Target, an IS30 family transposase from an unclassified Cryobacterium (possibly a single domain): MKDRPAEADDRQTPGHWAGDMIVGRYSASHIVTLVERHSRLLIAIPLPLGAKSERVIAALIDVFNKLPEPLRRTSTWDRGTEMVRHADFTAATGVPVFFCEAYSPWQRGTNENTNGLLRQYLPKSTDLNLTSATRLEEIVTELNDRPRRALKWQTPHEVYNAAVLASTA

Starting minibinder: QKEDDEKLEKQFEKEFKEFEKEFKKEKKKFKKPNKSSNSDDSKTEKEDFKGFKKAYKYAKKLYKKFKSSPDPRERRFFYRDFRDLLE

Predicted complex (target, then binder):
Amino acid sequence: MKDRPAEADDRQTPGHWAGDMIVGRYSASHIVTLVERHSRLLIAIPLPLGAKSERVIAALIDVFNKLPEPLRRTSTWDRGTEMVRHADFTAATGVPVFFCEAYSPWQRGTNENTNGLLRQYLPKSTDLNLTSATRLEEIVTELNDRPRRALKWQTPHEVYNAAVLASTA
Amino acid sequence: QKEDDEKLEKQFEKEFKEFEKEFKKEKKKFKKPNKSSNSDDSKTEKEDFKGFKKAYKYAKKLYKKFKSSPDPRERRFFYRDFRDLLE
Repeated sequence: MKDRPAEADDRQTPGHWAGDMIVGRYSASHIVTLVERHSRLLIAIPLPLGAKSERVIAALIDVFNKLPEPLRRTSTWDRGTEMVRHADFTAATGVPVFFCEAYSPWQRGTNENTNGLLRQYLPKSTDLNLTSATRLEEIVTELNDRPRRALKWQTPHEVYNAAVLASTA
Repeated sequence: QKEDDEKLEKQFEKEFKEFEKEFKKEKKKFKKPNKSSNSDDSKTEKEDFKGFKKAYKYAKKLYKKFKSSPDPRERRFFYRDFRDLLE
């Protein structure tokens, strides 16, 4: 019964994010994905100027500094290449970065499911730089407003917003 | 391959009917007098059922769109959205 999932612990502790990246046509376009593990809330961050670590870190700093402090507790990644400058990110945000162990896909399960859903709208042949900001937001909103059995039929937006409200007391 | 649409339709119909049965079973619990309206358990069950009802309406909409869509790619999208609801 080791399988008490991180979600059981994360159900009561908002602010733990899982990060990953989806790659478009010819590995030439990129979107960073962040999933809040308690709520399943998705944030998608396009990288129109490329996916070098400096640009990834700058985009992440901008996003995380806009989050309420109780909702930016950790960030977990399965690969270190996009996060080679993670010390700069932590210095700017106060958010520690953790890396999944090699060959431990269960540590990444939430992001793999979310990336699969995004690929439905953004197939691997897509130039992600041509996806408009409005279109990307429509996709993200549709996923965040979808009720989930795992959330007792609440949506990711509803669960996340409740955590935000609780944190502003 | 050329029968993929028929397999998908049978699979979605089976799963939607199972989900609909689950919803109707849960709906009957809220029509029978079995708890005080002031119970904390009753309040939690009411909130859970409200979300379940929203999910059922969404699933029903997906299934209707699936049945009326001539486009195999749209049909796969509607089914994928239905599966995501359940996970």

Every structure and binding outcome here is a prediction from modelled complexes, not a measurement.

## Candidate 1

The p.Glu87Gln variant is predicted to bind better than the starting design. At the binder's C-terminus, Glu87 only grazes target Ala150. Gln87 hydrogen bonds through its backbone to target Arg40 and to the backbone of Ala150. Since these bonds use the main chain, the neutral side chain may simply let the tail settle better. This candidate becomes the reference.

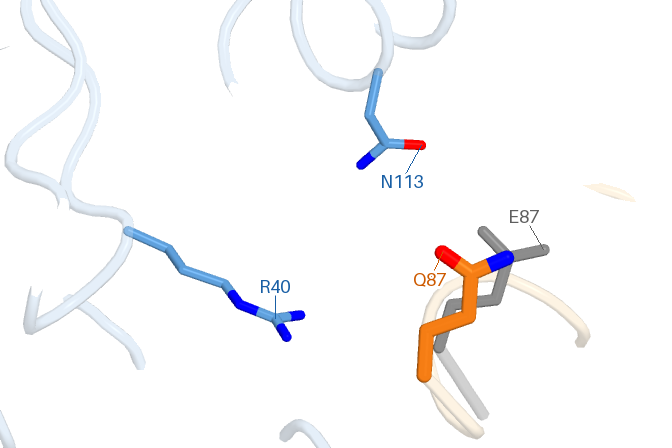
p.Glu87Gln near target Arg40 and Asn113, with the old side chain in gray, the new one in orange and target residues in blue. The close-ups each come from a single predicted structure, whose polar contacts are dashed; the text goes by what most predictions agree on, which may be fewer bonds.

## Candidate 2

After p.Lys54Arg + p.Asp81Leu + p.Asp84Trp, modelled binding rises above the reference. Both helix 3 aspartates give up salt bridges to target arginines. Leu81 instead packs on target Leu117, while Trp84 lies against Leu117, Leu143, Arg146 and Arg148. In helix 2, Arg54 keeps the salt bridge to target Glu158 and bonds to the backbone of Trp153.

Arginine offers a greasy stem and a flat face as well as charge, so this patch may reward burial more than ion pairing. No replacement is isolated here, and all three carry forward.

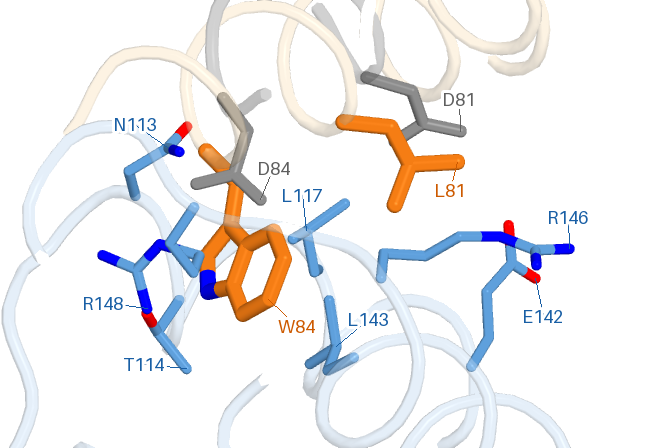
p.Asp84Trp and p.Asp81Leu among target Leu117, Leu143, Arg146 and Arg148.

## Candidate 3

With p.Glu22Val + p.Arg73Phe + p.Arg80His, the binder is expected to bind far less tightly. Val22 in helix 1 cannot keep glutamate's salt bridge to target Arg149. In helix 3, Phe73 removes a positive charge near target Lys124 but makes little contact, and His80 trades a bond to Asn113 for one to Tyr121. Binder Phe19 and Phe52 also leave target Trp153, which may contribute to the loss. The reference stands.

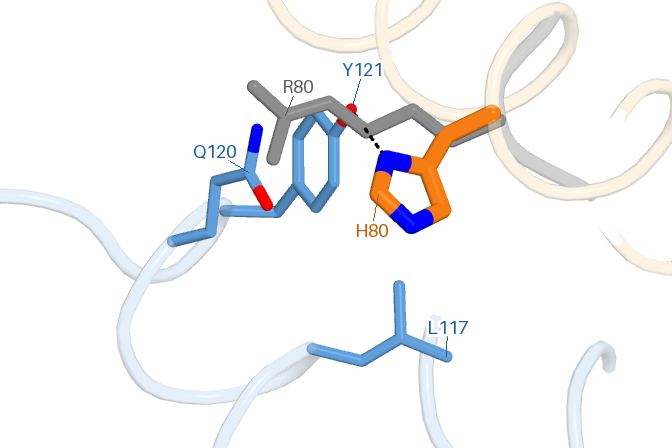
p.Arg80His beside target Leu117, Gln120 and Tyr121, with the old binder laid onto the new pose.

## Candidate 4

Modelling p.Arg54Lys + p.Leu86Met suggests essentially unchanged binding. Lys54 rests on target Pro147, lacking arginine's bonds to Glu158 and the Trp153 backbone. Met86, at the end of helix 3, packs on target Trp153, which leucine only brushes. Either the effects offset each other or both are small. Neither replacement is kept.

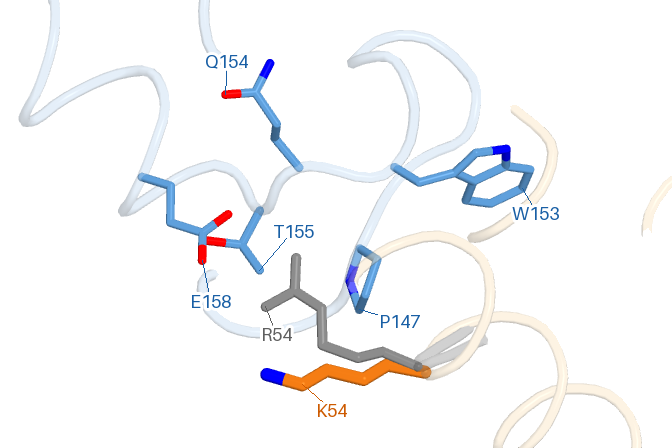
p.Arg54Lys near target Pro147, Trp153 and Glu158.

## Candidate 5

The p.Phe77Val variant is predicted to bind much worse. In helix 3, Phe77 spans target Leu117, Gln120, Tyr121 and Ile139, whereas valine reaches only Gln120. Binder Arg80 also loses its hold on Leu117. In this particular background, the short side chain seems to leave a largely hydrophobic patch poorly covered. Phe77 stays.

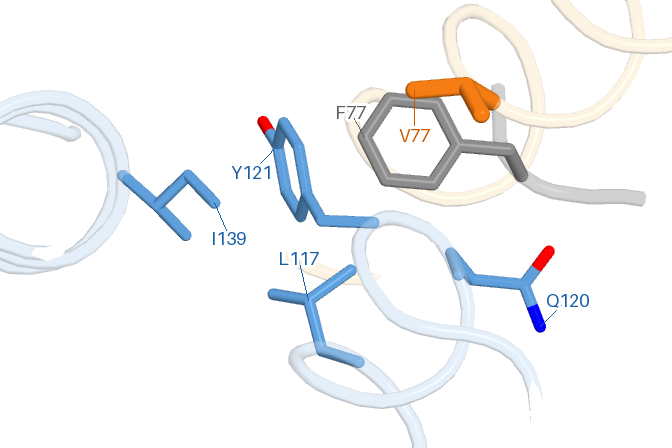
p.Phe77Val facing target Leu117, Gln120, Tyr121 and Ile139.

## Candidate 6

After p.Glu22Tyr + p.Trp84Ser + p.Leu85Trp, modelled binding falls far below the reference. Tyr22 loses the salt bridge to target Arg149. Ser84 hydrogen bonds to target Gln120 and Arg146 but cannot reproduce tryptophan's broad packing. Trp85 reaches target Arg146 and Trp153, yet loses the backbone bond to Arg149.

The binder shifts, pulling its Phe19 and Phe52 off target Trp153. Bulk at position 85 apparently does not make up for these combined losses, and the candidate is dropped.

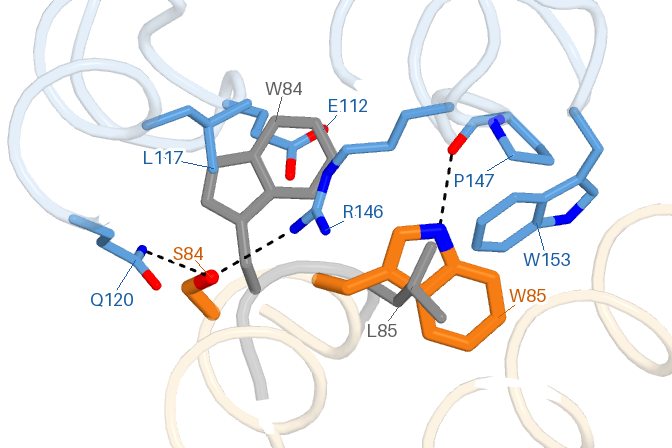
p.Trp84Ser and p.Leu85Trp near target Gln120, Arg146, Pro147 and Trp153, with the old binder laid onto the new pose.

## Candidate 7

With p.Arg54Asn + p.Phe77Tyr + p.Leu81Tyr, the binder is expected to bind far more weakly. No reliable complex emerges, so the new contacts are unknown. Asparagine cannot form a salt bridge with target Glu158, and the tyrosines may crowd the surface around target Leu117 or bury unpaired hydroxyls. The reference is unchanged.

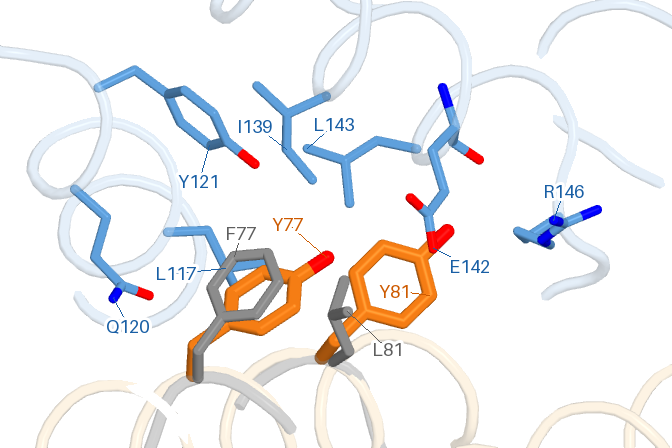
p.Phe77Tyr and p.Leu81Tyr near target Leu117, Tyr121 and Arg146, with the variant laid onto the earlier design's pose.

## Candidate 8

Modelling p.Phe19Lys + p.Glu22Asp + p.Arg54Lys suggests poorer binding. In helix 1, Lys19 gives up the aromatic packing on target Trp153, and Asp22 loses the salt bridge to Arg149, perhaps for lack of reach. Lys54 still pairs with target Glu158, but the binder changes position. Since Lys54 is tolerated in candidate 4, the helix 1 replacements are the likelier cause. None carries forward.

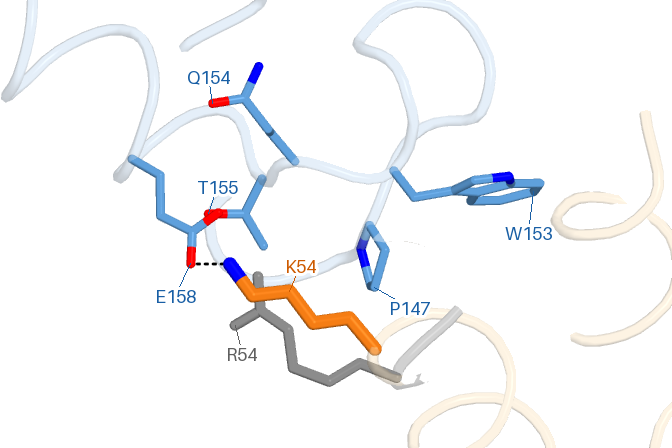
p.Arg54Lys beside target Pro147, Trp153 and Glu158.

## Candidate 9

The p.Phe19Leu + p.Glu22Gln + p.Trp84Gln variant is predicted to bind much worse, and it cannot be placed dependably on the target. The replacements remove the ring against target Trp153, the charge facing Arg149, and the indole between Leu117 and Arg148. Losing these anchors together plausibly explains the result, though their shares are unknown. The reference holds.

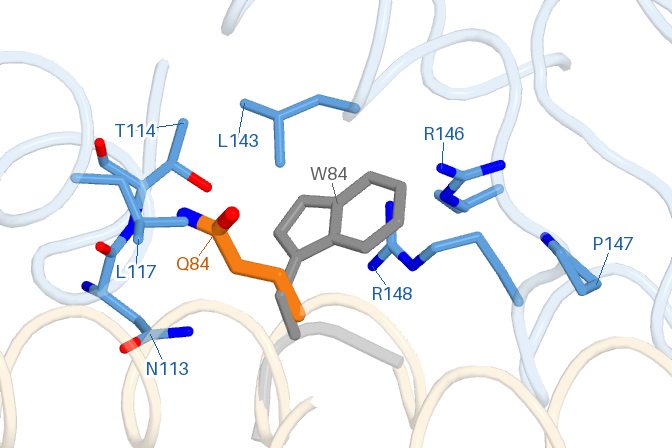
p.Trp84Gln among target Leu117, Leu143, Arg146 and Arg148, with the variant laid onto the earlier design's pose.

## Candidate 10

After p.Ala59Leu, modelled binding moves neither up nor down appreciably. Ala59 in helix 2 has no lasting target contact, while leucine reaches target Trp153. That ring already has binder Phe19, Phe52 and Ala55 against it, so further cover may add little. Ala59 stays.

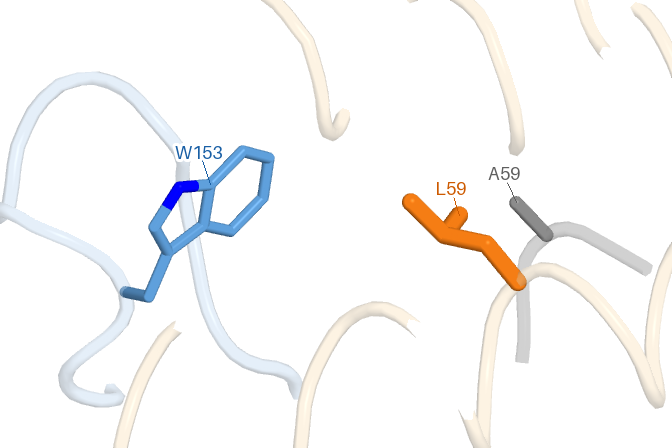
p.Ala59Leu next to target Trp153.

## Candidate 11

With p.Lys64Gln, the binder is expected to bind about as tightly. Neither side chain at this helix 2 position engages the target. Binder Gln87 loses its backbone bond to target Ala150 at no evident cost, suggesting that bond is dispensable. The replacement is not kept.

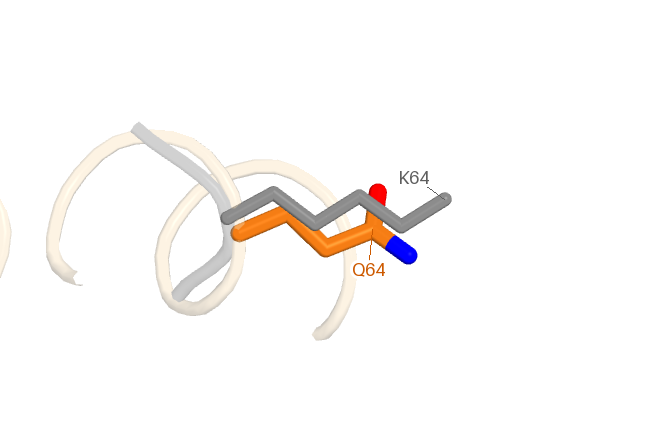
p.Lys64Gln, with no target residue close enough to be drawn.

## Candidate 12

Modelling p.Leu85Ala + p.Leu86Gln suggests better binding. Ala85 gives up leucine's packing on target Pro147 but retains the backbone bond to Arg149. Gln86, replacing a leucine that makes little contact, hydrogen bonds to Arg149 through both backbone and side chain. Binder Arg54 now rests on target Pro147, and binder Trp84 reaches Asn113. A smaller residue followed by a polar one may seat the end of helix 3 more snugly. The pair joins the reference.

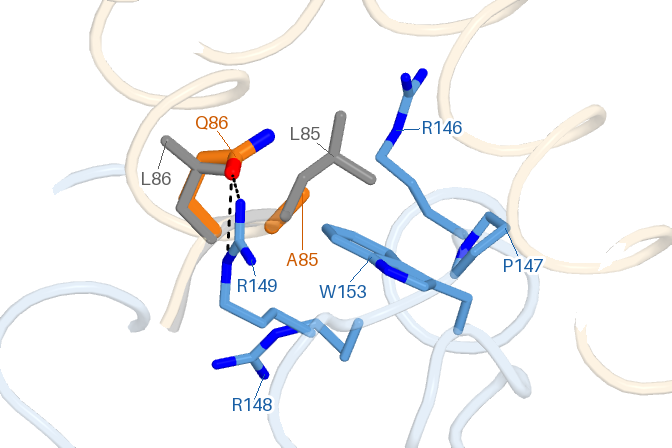
p.Leu85Ala and p.Leu86Gln along target Arg146, Pro147, Arg149 and Trp153.

## Candidate 13

The p.Ala55Lys variant is predicted to bind much worse, with no trustworthy binding pose. In helix 2, the methyl group of Ala55 sits against target Pro147 and Trp153. A long, charged lysine probably finds neither room nor a partner in that close, nonpolar fit. Ala55 stays.

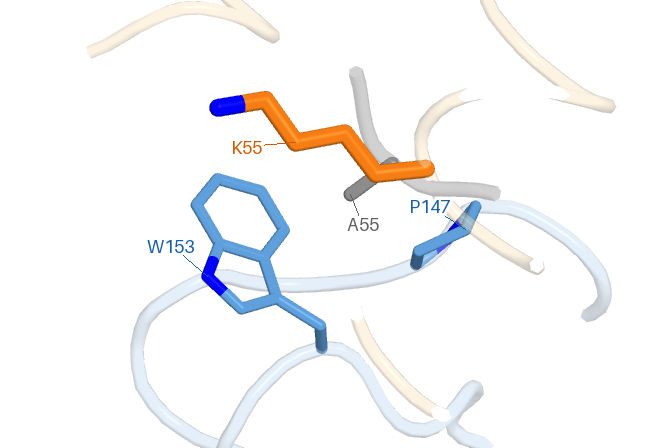
p.Ala55Lys against target Pro147 and Trp153.

## Candidate 14

After p.Lys28Ala + p.Gly51Asn + p.Phe77Leu, modelled binding rises. Position 28 in helix 1 is clear of the target before and after. In helix 2, Asn51 packs on target Trp153, which glycine hardly reaches. Leu77 keeps phenylalanine's contacts with target Gln120 and Tyr121 but releases Leu117, while binder Arg80 settles on Gln120.

An aromatic ring at 77 thus appears unnecessary here, although the gain cannot be assigned to any one replacement. All three enter the reference.

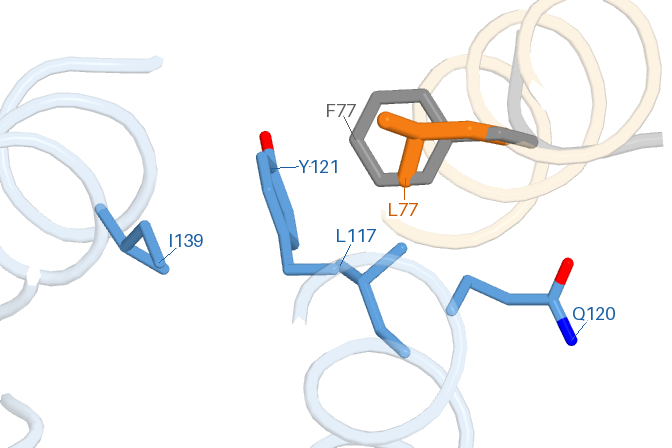
p.Phe77Leu facing target Leu117, Gln120, Tyr121 and Ile139.

## Candidate 15

With p.Arg73Lys + p.Gln86Met, the binder is expected to bind about as tightly. Lys73 loses arginine's packing on target Pro123 and its bond to the Gln120 backbone. Met86 keeps the backbone bond to target Arg149 and exchanges the side-chain bond for packing on Trp153. Both positions seem to allow some latitude, and the reference stands.

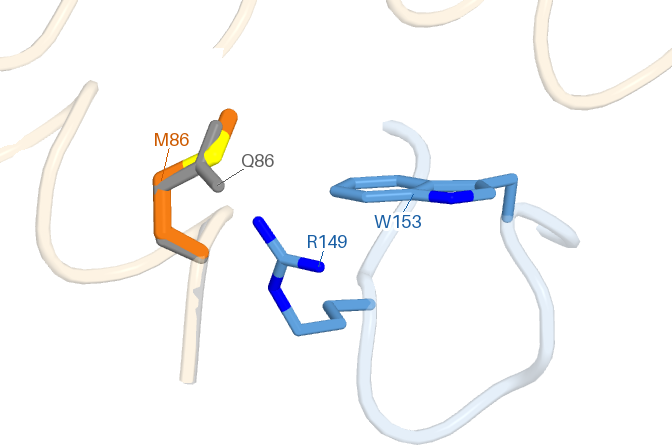
p.Gln86Met beside target Arg149 and Trp153.

## Candidate 16

Modelling p.Asn51Asp + p.Arg76Met + p.Leu77Val suggests little change in binding. Each new residue keeps its predecessor's contacts: Asp51 with target Trp153, Met76 in helix 3 with Gln120, and Val77 with Gln120 and Tyr121. Unlike in candidate 5, valine reaches Tyr121, so its cost appears to depend on the surrounding sequence. The contacts do not reveal which other change makes this possible. These replacements are not kept.

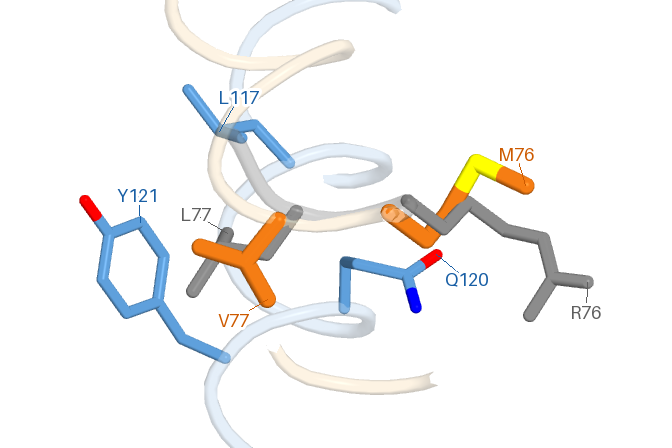
p.Leu77Val and p.Arg76Met near target Leu117, Gln120 and Tyr121.

## Resulting design

Candidate 14 is the best overall, combining the replacements from candidates 1, 2, 12 and 14. Its interface is modelled with confidence, and its predicted binding is far better than the starting design's.

Final sequence: QKEDDEKLEKQFEKEFKEFEKEFKKEKAKFKKPNKSSNSDDSKTEKEDFKNFKRAYKYAKKLYKKFKSSPDPRERRLFYRLFRWAQQ

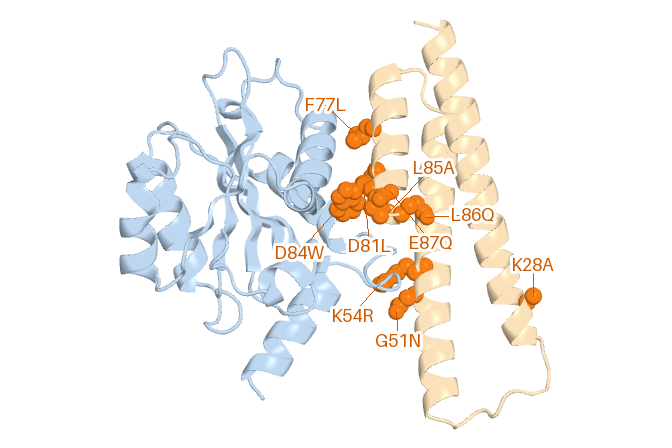
The whole final complex, with the target in pale blue, the binder in pale orange and side chains that differ from the start as orange spheres.

The predictions favor hydrophobic cover of two target regions. Around target Leu117, Gln120, Tyr121, Arg146 and Arg148, they favor a broad tryptophan at binder position 84, leucine at 81 and a nonpolar residue at 77, where leucine serves and valine depends on context. Around target Pro147 and Trp153, they favor phenylalanines at binder positions 19 and 52, a small alanine at 55 and a modest side chain at 51.

Polar contacts border this packing. Binder Glu22 pairs with target Arg149, and binder Arg54 with target Glu158, though lysine is tolerated at 54. Alanine at 85 and glutamine or methionine at 86 hold Arg149 through their backbones, followed by a neutral glutamine at 87.

The predictions argue against a long, charged residue at 55. They also disfavor removing Phe19, Glu22 or Trp84 and placing tyrosines at 77 and 81, although that evidence comes only from combined replacements. Extra bulk at 59 and removal of the charge at 64 bring no predicted benefit.